Learning from changes to a nanobody against a bacterial SET-domain methyltransferase

The target is a SET domain-containing protein-lysine N-methyltransferase from bacteria, the binder is a nanobody, and residues are numbered sequentially along each chain.

Target sequence: MAKNKTRAAKKKKKKKGSSKLYEVRHSPIHGYGVFAQKKIKKGVRVIEYKGERISQAEADARYNDVDNEHAHIVLFAVDDDTVIDGKSKGNDGRYVNHSCDPNCEAVNYDGRIWIYSLRKIEKGEELFYDYSLELDEEFDKEHSHLYACHCGAKNCRGVMLAASD

Starting nanobody, the first working design: QVQLVESGGGLVQAGGSLRLSCGASGTISSISVMGWYRQASGKQRELVASIVGGTDIHYADSVKGRFTISRDNAKNTVYLQMNSLKPEDTAVYYCKAVRPLIGGSSEYWGQGTQVTVSS

Computed backbone of the complex, before any changes:
Amino acid sequence: MAKNKTRAAKKKKKKKGSSKLYEVRHSPIHGYGVFAQKKIKKGVRVIEYKGERISQAEADARYNDVDNEHAHIVLFAVDDDTVIDGKSKGNDGRYVNHSCDPNCEAVNYDGRIWIYSLRKIEKGEELFYDYSLELDEEFDKEHSHLYACHCGAKNCRGVMLAASD
Amino acid sequence: QVQLVESGGGLVQAGGSLRLSCGASGTISSISVMGWYRQASGKQRELVASIVGGTDIHYADSVKGRFTISRDNAKNTVYLQMNSLKPEDTAVYYCKAVRPLIGGSSEYWGQGTQVTVSS
């Protein structure tokens, strides 16, 4: 099976004005967010979640202390052995915030994480996906408050943890 | 890859005590949920106790007041002190650690240690 990734994609030059579908700016809620710079149709590949690919053991070593309570929002699971550390060698994908009623979805395609629009997104809207943090059902019942969600959605789960089952 | 290894199981008389240890071969993040499960013969596996962040602790009702979970981050070790043991505490005890991640989790299991409480 041949890998045919020899095509050098032209380096996308940052253009003056809005050639990108999105921009990073302060979120009205907290910190930074990613916002649509132009209308985005449903099903558009908006941004890849990039970062250093590390083992689960390395992720635990890097983010093992109490002040890393937000580490779960910069570490993206790829497979059983691999995590993307969005804080290291990452891109703007790490600024996409969580919502329980998202307008985007993160999809793992051949080990790469792509954020796609789930519906039409108007210029100026903030982009969100459901982080879907996972925890065993038994642990979820007892410790979920540590993963509190303040996304403001009408159907907010109260936590960033994925619904069980 | 991190491996969890349980120790401290064995045979003990009712009313006795045991201390289980679960050692990790590498670092376990303080935000990981660590817990002890047990599975008695012919029964479903059940959560016994869990701990996160040093102070967020849960016990199953059946062991509350008798068992104590604690964690030593410097040694990457979690403990289960089991006092006032009863025959119904007889089971294989498993250690587990889970760290939520975006789009998934990182989890590690031990192989289990047998605890047998004779009347």

All the structures and effects below are computed, taken from predicted complexes scored at the binding interface, and none is measured.

Q: The first step is I102F, in the binder's third binding loop (CDR3). I102 sits among the target's I73, L75, F76, Y129 and Y131, and its backbone pairs with L75 and A77. True or false: I102F is predicted to make the nanobody a weaker binder of the target.

A: True, the model expects it to become weaker, so I102 stays. F102 keeps the backbone pairing and reaches Y49 and L133 on the target, but leaves Y129. Elsewhere, the binder's I31 loses its backbone hydrogen bond to Y147. A likely reason is that the bulkier aromatic ring fits this greasy site less well, even though it touches more residues.

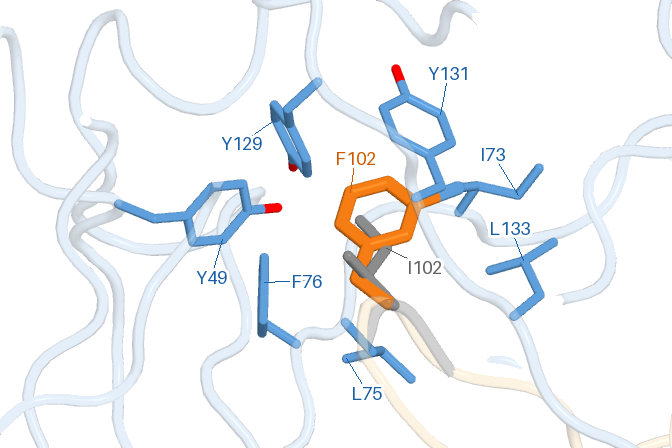
Close-up of I102F, with the old side chain in gray, the new one in orange and the target's Y49, I73, L75, F76, Y129, Y131 and L133 in blue. Throughout, dashed lines are the polar contacts of just the one model drawn; some don't hold up in repeat predictions, and the text doesn't count them.

Q: The next step is S105K, also in CDR3. S105 is a small polar residue resting against the target's E134. I'm worried S105K might wreck the predicted binding. Should I be?

A: No, it should enhance it, and K105 joins the working design. The lysine still lies against E134 and now forms a salt bridge with the target's D136. The likely reason is charge: this patch of the target is acidic, and a positive side chain suits it where a neutral serine offers little.

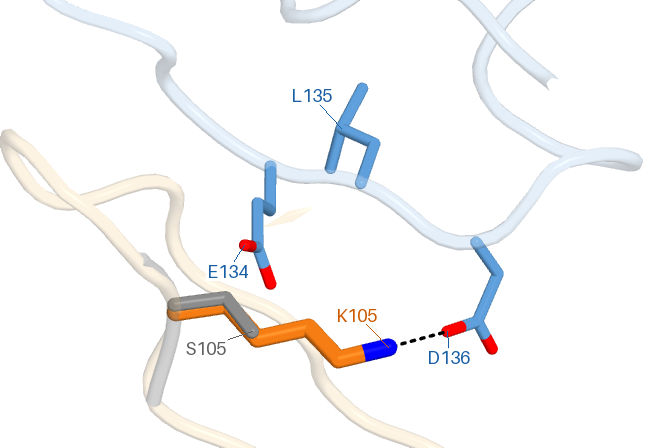
Close-up of S105K beside the target's E134, L135 and D136.

Q: Now V33L, in the first binding loop (CDR1). V33 packs against the target's L135, F139 and H143. After V33L, is the binder expected to bind the target more or less avidly?

A: Less avidly, it seems, so V33 is kept. L33 still packs on F139 and H143 but no longer on L135. Both side chains are greasy, so polarity is not the issue. The extra size of leucine may simply suit this spot less well.

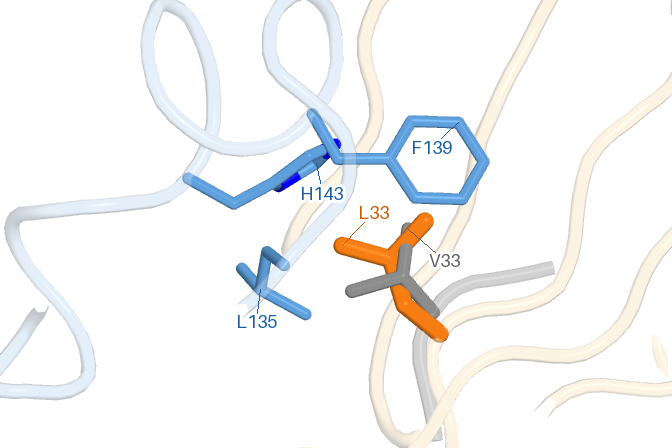
Close-up of V33L beside the target's L135, F139 and H143.

Q: This step is P100V, in CDR3. P100 packs against the target's L135, Y147 and L161. In terms of predicted binding, is the P100V variant an improvement or a regression over the working design?

A: A regression, and a large one by the model's reckoning, so P100 remains. V100 holds on to L135 and Y147 and picks up L133, but loses L161. Since both residues are nonpolar and the contacts change only modestly, the contacts do not really explain so large a drop.

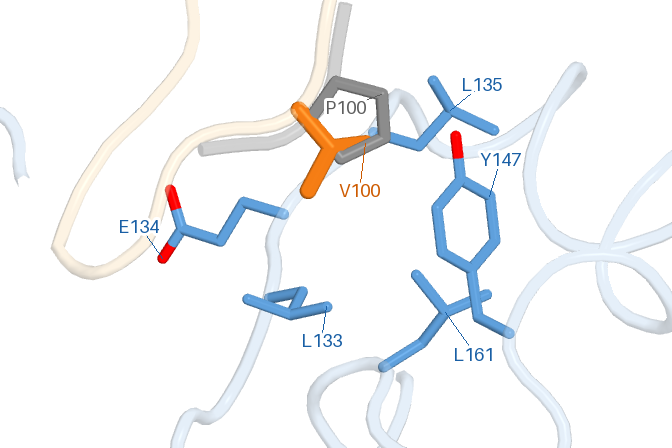
Close-up of P100V beside the target's L133, E134, L135, Y147 and L161.

Q: Next is H58R, in the second binding loop (CDR2). H58 packs on the target's E142 and hydrogen-bonds to it. Would swapping the working design for the H58R variant improve our predicted hit against the target?

A: No, it is a predicted setback, and H58 stays. On paper R58 looks attractive, because it packs on E142 and forms a salt bridge with it. The local contacts therefore don't explain the result. Some hydrogen bonds are lost further away, from the binder's R99 and S106, but whether they account for it is unclear.

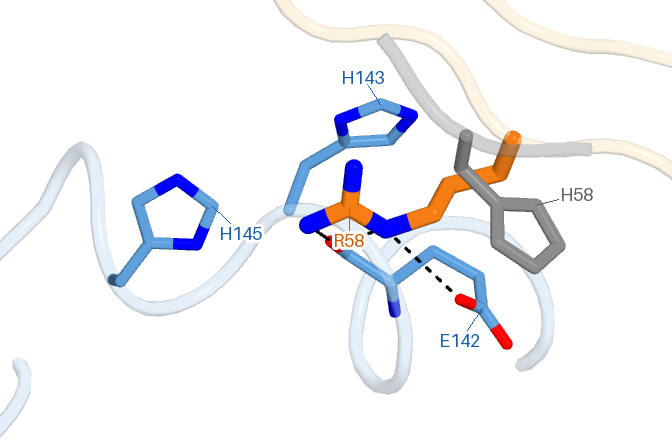
Close-up of H58R beside the target's E142, H143 and H145.

Q: This step joins two CDR3 changes, R99E + I102F. R99 hydrogen-bonds to the backbone of the target's A59, R62 and Y63, while I102 fills the greasy site and pairs with L75 and A77. How is the predicted favourability of binding affected by R99E + I102F?

A: It goes down, by a large margin, and neither change is kept. E99 gives up those backbone hydrogen bonds for one to the target's Q56, and its negative charge now sits close to D60, also negative. F102 again gains Y49 and leaves Y129. Charge repulsion at 99 is a plausible contributor, but F102 is already unfavourable by itself in the first step, so the pair can't be split cleanly.

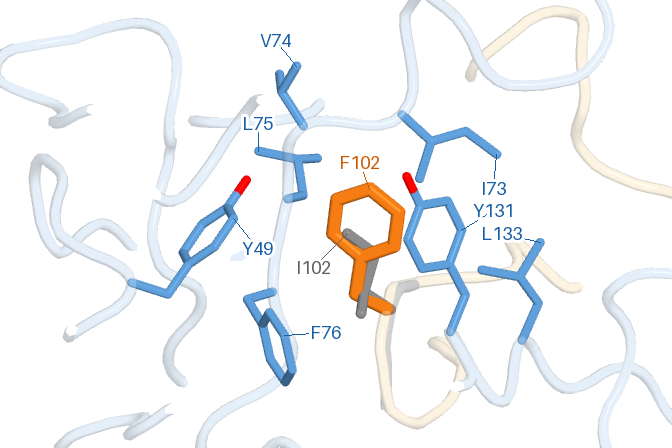
Close-up of I102F beside the target's Y49, I73, V74, L75, F76, Y131 and L133.

Q: Here the changes are S29L in CDR1 + G104T in CDR3. S29 hydrogen-bonds to the target's N64, and G104 pairs backbone to backbone with E134. True or false: S29L + G104T is predicted to make a weaker binder of the target.

A: True, it is expected to become much weaker, and the working design is unchanged. The model cannot place either new side chain reliably, so there are no new contacts to read. Leucine cannot replace serine's side-chain hydrogen bond, and threonine brings bulk where glycine has none. Either could matter, and this step doesn't separate them.

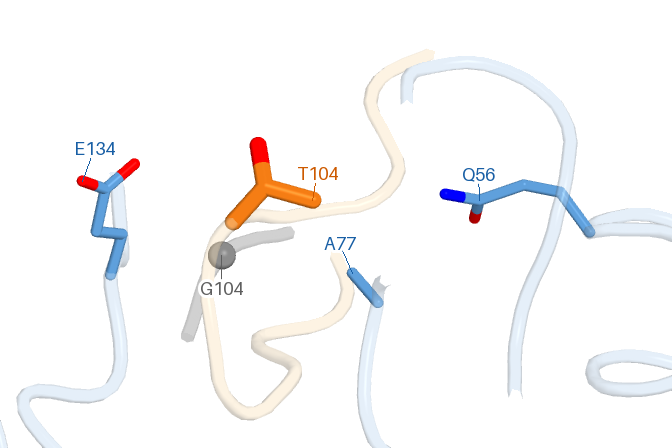
Close-up of G104T beside the target's Q56, A77 and E134.

Q: Next comes T55S in CDR2 + K105S in CDR3. T55 has no steady contact with the target, while K105 rests on E134 and forms the salt bridge with D136. I'm worried T55S + K105S might wreck the predicted binding. Should I be?

A: Yes, binding is predicted to worsen, so T55 and K105 both stay. S55 still has no steady contact with the target, and S105 rests on E134 without the salt bridge. The lost positive charge is the likelier cause, although the two changes are made together.

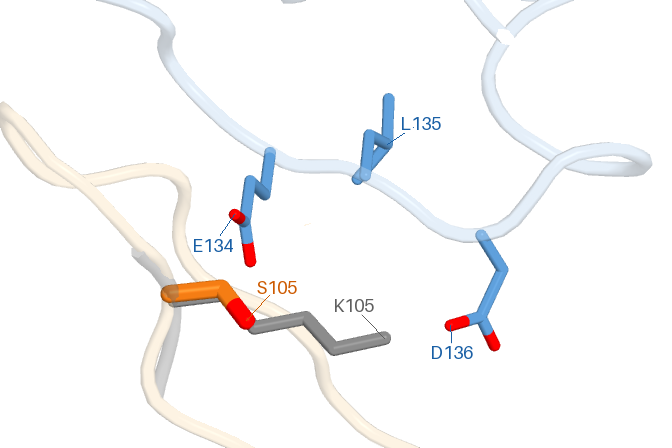
Close-up of K105S beside the target's E134, L135 and D136.

Q: This step is G104H, alone. G104, in CDR3, pairs through its backbone with the target's E134. After G104H, is the binder expected to bind the target more or less avidly?

A: Much less avidly, it seems, and G104 is retained. H104 has no position the model is sure of, and the pairing with E134 is no longer seen. Histidine is far larger than glycine, so the likely trouble is a side chain where there is little room for one.

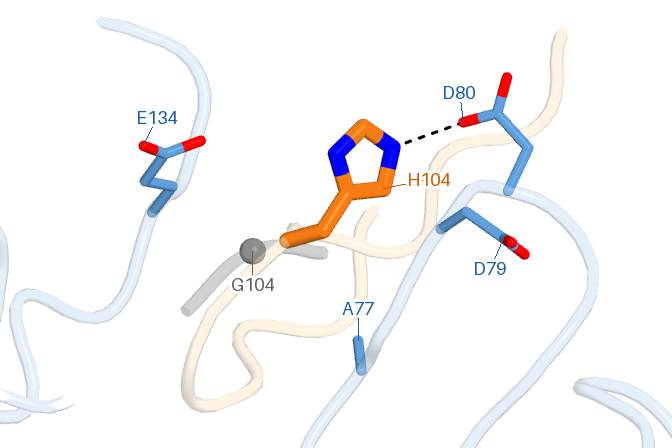
Close-up of G104H beside the target's A77, D79, D80 and E134.

Q: Now V52A in CDR2 + S106I in CDR3. V52 packs on the target's H143 and L146. S106 hydrogen-bonds to Q56 and D60 and also packs on Q56. In terms of predicted binding, is the V52A + S106I variant an improvement or a regression over the working design?

A: An improvement, and both changes are carried forward. A52 keeps H143 but drops L146, while I106 trades its hydrogen bonds for packing on Q56 and D60. The binder's R99 also forms a salt bridge with D60, and its L101 reaches V83. The larger, greasier side chain at 106 may help, but the step credits only the pair.

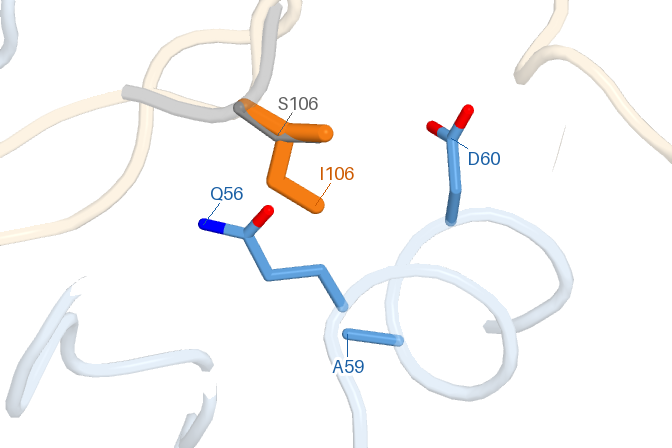
Close-up of S106I beside the target's Q56, A59 and D60.

Q: The following step is I31L, in CDR1. I31 packs on the target's H72, and its backbone hydrogen-bonds to Y147. Would swapping the working design for the I31L variant improve our predicted hit against the target?

A: No, it looks like a lateral change, and I31 is kept. L31 shifts its packing from H72 to V66 and keeps the backbone hydrogen bond to Y147. The two side chains are equally greasy and alike in size, which probably explains why so little moves.

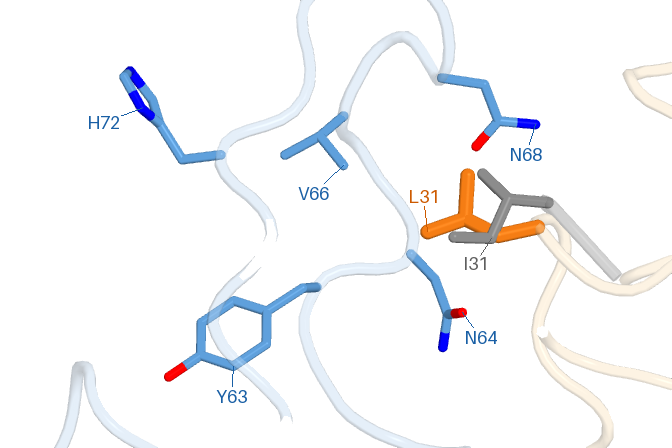
Close-up of I31L beside the target's Y63, N64, V66, N68 and H72.

Q: This step is L101F, in CDR3. L101 packs on the target's L75, A77 and V83. How is the predicted favourability of binding affected by L101F?

A: It goes down, and L101 stays. F101 touches the same three target residues, so its own contacts don't show the problem. Around it, however, the binder's S29 loses its hydrogen bond to N64 and D56 stops packing on L146. The ring's greater bulk may disturb its surroundings, though that is only an inference.

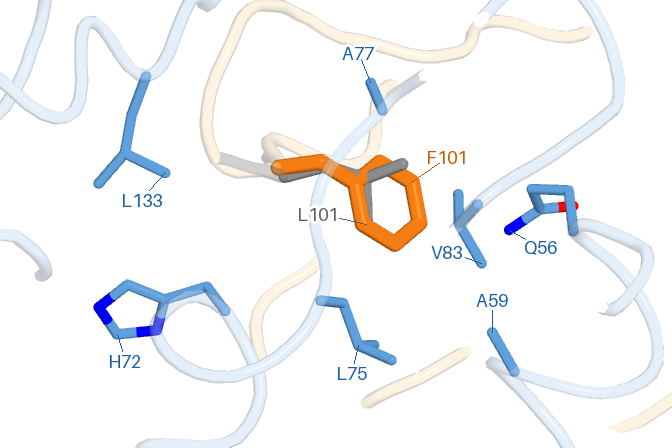
Close-up of L101F beside the target's Q56, A59, H72, L75, A77, V83 and L133.

Q: Next is S29G, in CDR1. S29 hydrogen-bonds to the target's D60 through its backbone and to N64 through its side chain. True or false: S29G is predicted to make the nanobody a weaker binder of the target.

A: False; its predicted binding hardly shifts, and S29 remains. G29 has no side chain to offer and only grazes N64, with both hydrogen bonds gone. That suggests serine's small polar contribution is worth little here.

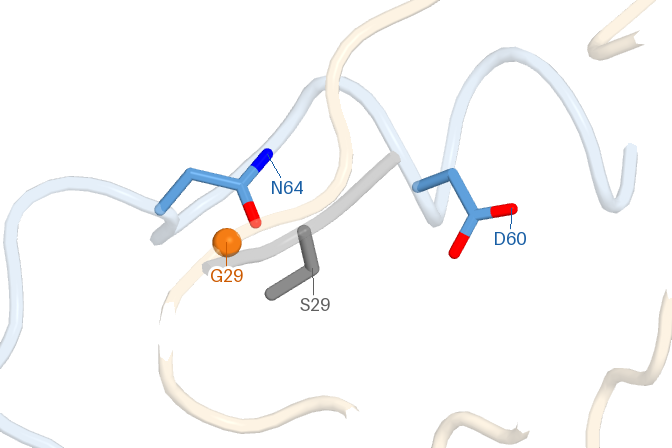
Close-up of S29G beside the target's D60 and N64.

Q: This step pairs two CDR3 changes, R99L + I102M. R99 forms a salt bridge with the target's D60 and hydrogen-bonds to the backbone of A59, D60, R62 and Y63. I102 packs on I73, L75, F76, Y129 and Y131. I'm worried R99L + I102M might wreck the predicted binding. Should I be?

A: No, it seems to leave binding alone, and the working design keeps R99 and I102. L99 packs on D60 and H72 instead of making polar contacts. M102 keeps its backbone pairing, gains Y49, V74 and L133, and leaves Y129. Greasy packing may make up for the lost charge at 99, but a gain at one position could also be hiding a loss at the other.

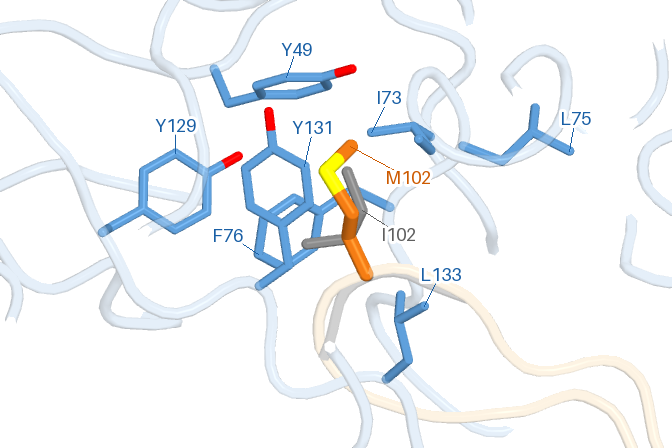
Close-up of I102M beside the target's Y49, I73, L75, F76, Y129, Y131 and L133.

Q: Back to 105 in CDR3, with K105Y. K105 rests on the target's E134 and holds the salt bridge with D136. After K105Y, is the binder expected to bind the target more or less avidly?

A: Far less avidly, it seems, so K105 stays. Y105 still packs on E134, but the salt bridge is gone, and the binder's K96 no longer packs on D136. The likely reason is the missing positive charge, which tyrosine's aromatic bulk does not replace.

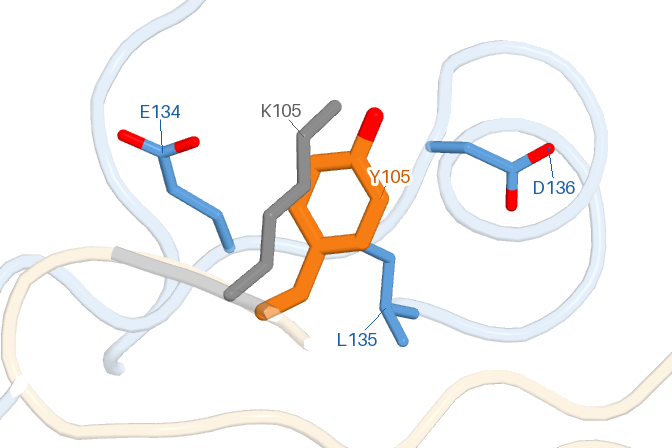
Close-up of K105Y beside the target's E134, L135 and D136.

Q: Now S29H in CDR1 + R99L in CDR3. S29 hydrogen-bonds to the target's D60 through its backbone and to N64 through its side chain. R99 has its salt bridge with D60 and its hydrogen bonds to the backbone of A59, D60, R62 and Y63. In terms of predicted binding, is the S29H + R99L variant an improvement or a regression over the working design?

A: An improvement, and both changes are carried forward. H29 keeps the backbone hydrogen bond to D60, packs on D60, N64 and H72, and hydrogen-bonds to the backbone of R62 and Y63. L99 packs on H72. Histidine is larger than serine, aromatic and still polar, so it can plausibly both pack and hydrogen-bond here, but the credit belongs to the pair.

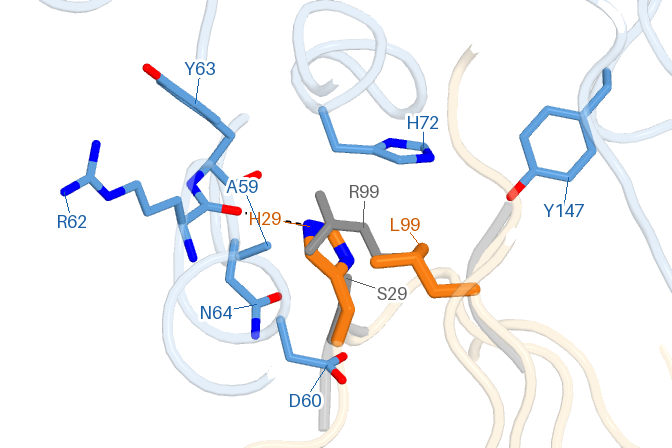
Close-up of S29H + R99L beside the target's A59, D60, R62, Y63, N64, H72 and Y147.

Q: This step is H58N in CDR2 + L101F in CDR3. H58 packs on the target's E142 and hydrogen-bonds to it, while L101 packs on L75, A77 and V83. Would swapping the working design for the H58N + L101F variant improve our predicted hit against the target?

A: No, it is a large predicted setback, and H58 and L101 both stay. N58 still packs on E142 but loses the hydrogen bond. F101 gains H72 and F76, yet H29 loses its backbone hydrogen bond to D60. The smaller side chain at 58 and the bulkier one at 101 may both hurt, and their shares can't be separated.

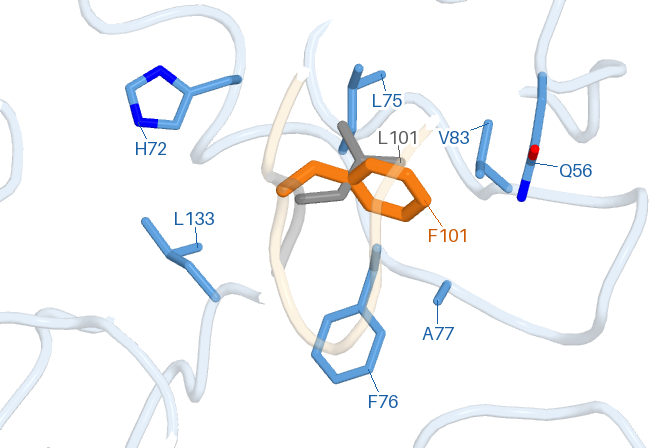
Close-up of L101F beside the target's Q56, H72, L75, F76, A77, V83 and L133.

Q: Here the changes are V33F in CDR1 + V98F in CDR3. V33 packs on the target's L135, F139 and H143, and V98 packs on L135 and F139. How is the predicted favourability of binding affected by V33F + V98F?

A: It goes down sharply, and both valines stay. F33 keeps F139 and gains Y147 but loses L135 and H143, while F98 touches the same residues as before. Two large rings in place of two small side chains probably crowd this greasy area, though the step doesn't show which one does more harm.

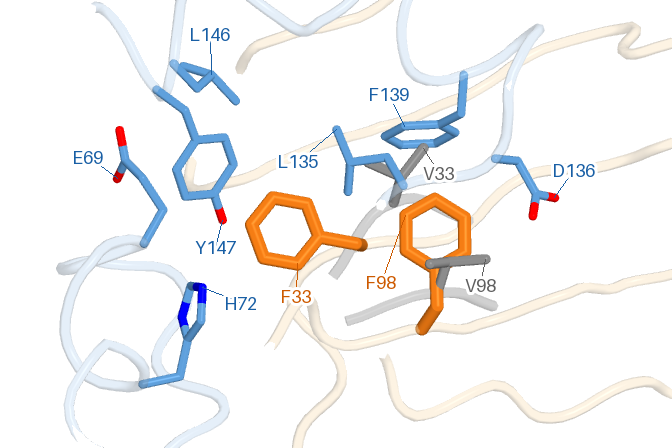
Close-up of V33F + V98F beside the target's E69, H72, L135, D136, F139, L146 and Y147.

The best design overall is therefore the one holding S105K, V52A, S106I, S29H and R99L. It is predicted to bind far better than the starting nanobody, though whether it truly binds is unknown.

Final nanobody: QVQLVESGGGLVQAGGSLRLSCGASGTIHSISVMGWYRQASGKQRELVASIAGGTDIHYADSVKGRFTISRDNAKNTVYLQMNSLKPEDTAVYYCKAVLPLIGGKIEYWGQGTQVTVSS

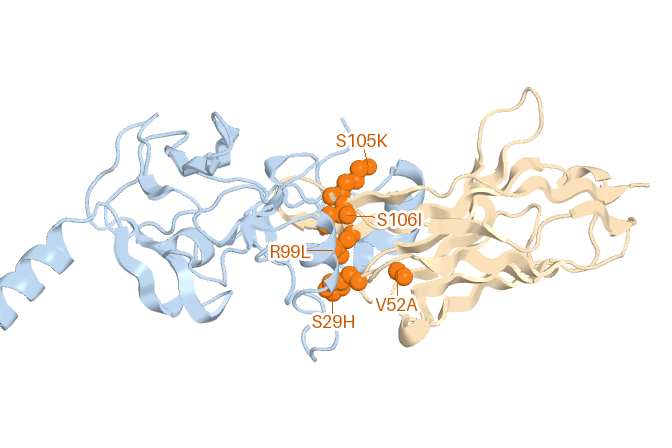
The whole final complex, with the target in pale blue, the binder in pale orange, and the side chains that differ from the start as orange spheres.

What does this target want from a binder? The predictions favor a positive charge at 105, facing the target's E134 and D136. Lysine there beats serine, tyrosine does much worse than lysine, and going back to serine also hurts, though alongside T55S.

They favor greasy side chains of the right size in the middle of the interface. I102, among I73, F76, Y129, Y131 and L133, is better than phenylalanine; methionine is tested only together with R99L, with no net effect. L101, on L75, A77 and V83, is also better than phenylalanine. V33, on L135, F139 and H143, is better than leucine, and phenylalanine fares badly there when paired with V98F. At 31, isoleucine and leucine look interchangeable.

Some positions seem to want their original residue. P100 is strongly preferred over valine. G104, paired with E134, should stay glycine: histidine alone is very costly, and threonine fails in company with S29L. H58 suits E142 better than arginine does, and asparagine fares badly alongside L101F.

Around D60 and H72, histidine at 29 with leucine at 99 is the favored pair, while glycine at 29 is no better than serine. A negative charge at 99, close to D60, is best avoided, though it is tested only with I102F. Alanine at 52 and isoleucine at 106 are likewise supported only as a pair.

The broad warning is that more contacts do not guarantee a better prediction. Bulky rings at 101 and 102 and a new salt bridge at 58 all look good locally, and all are predicted to weaken binding.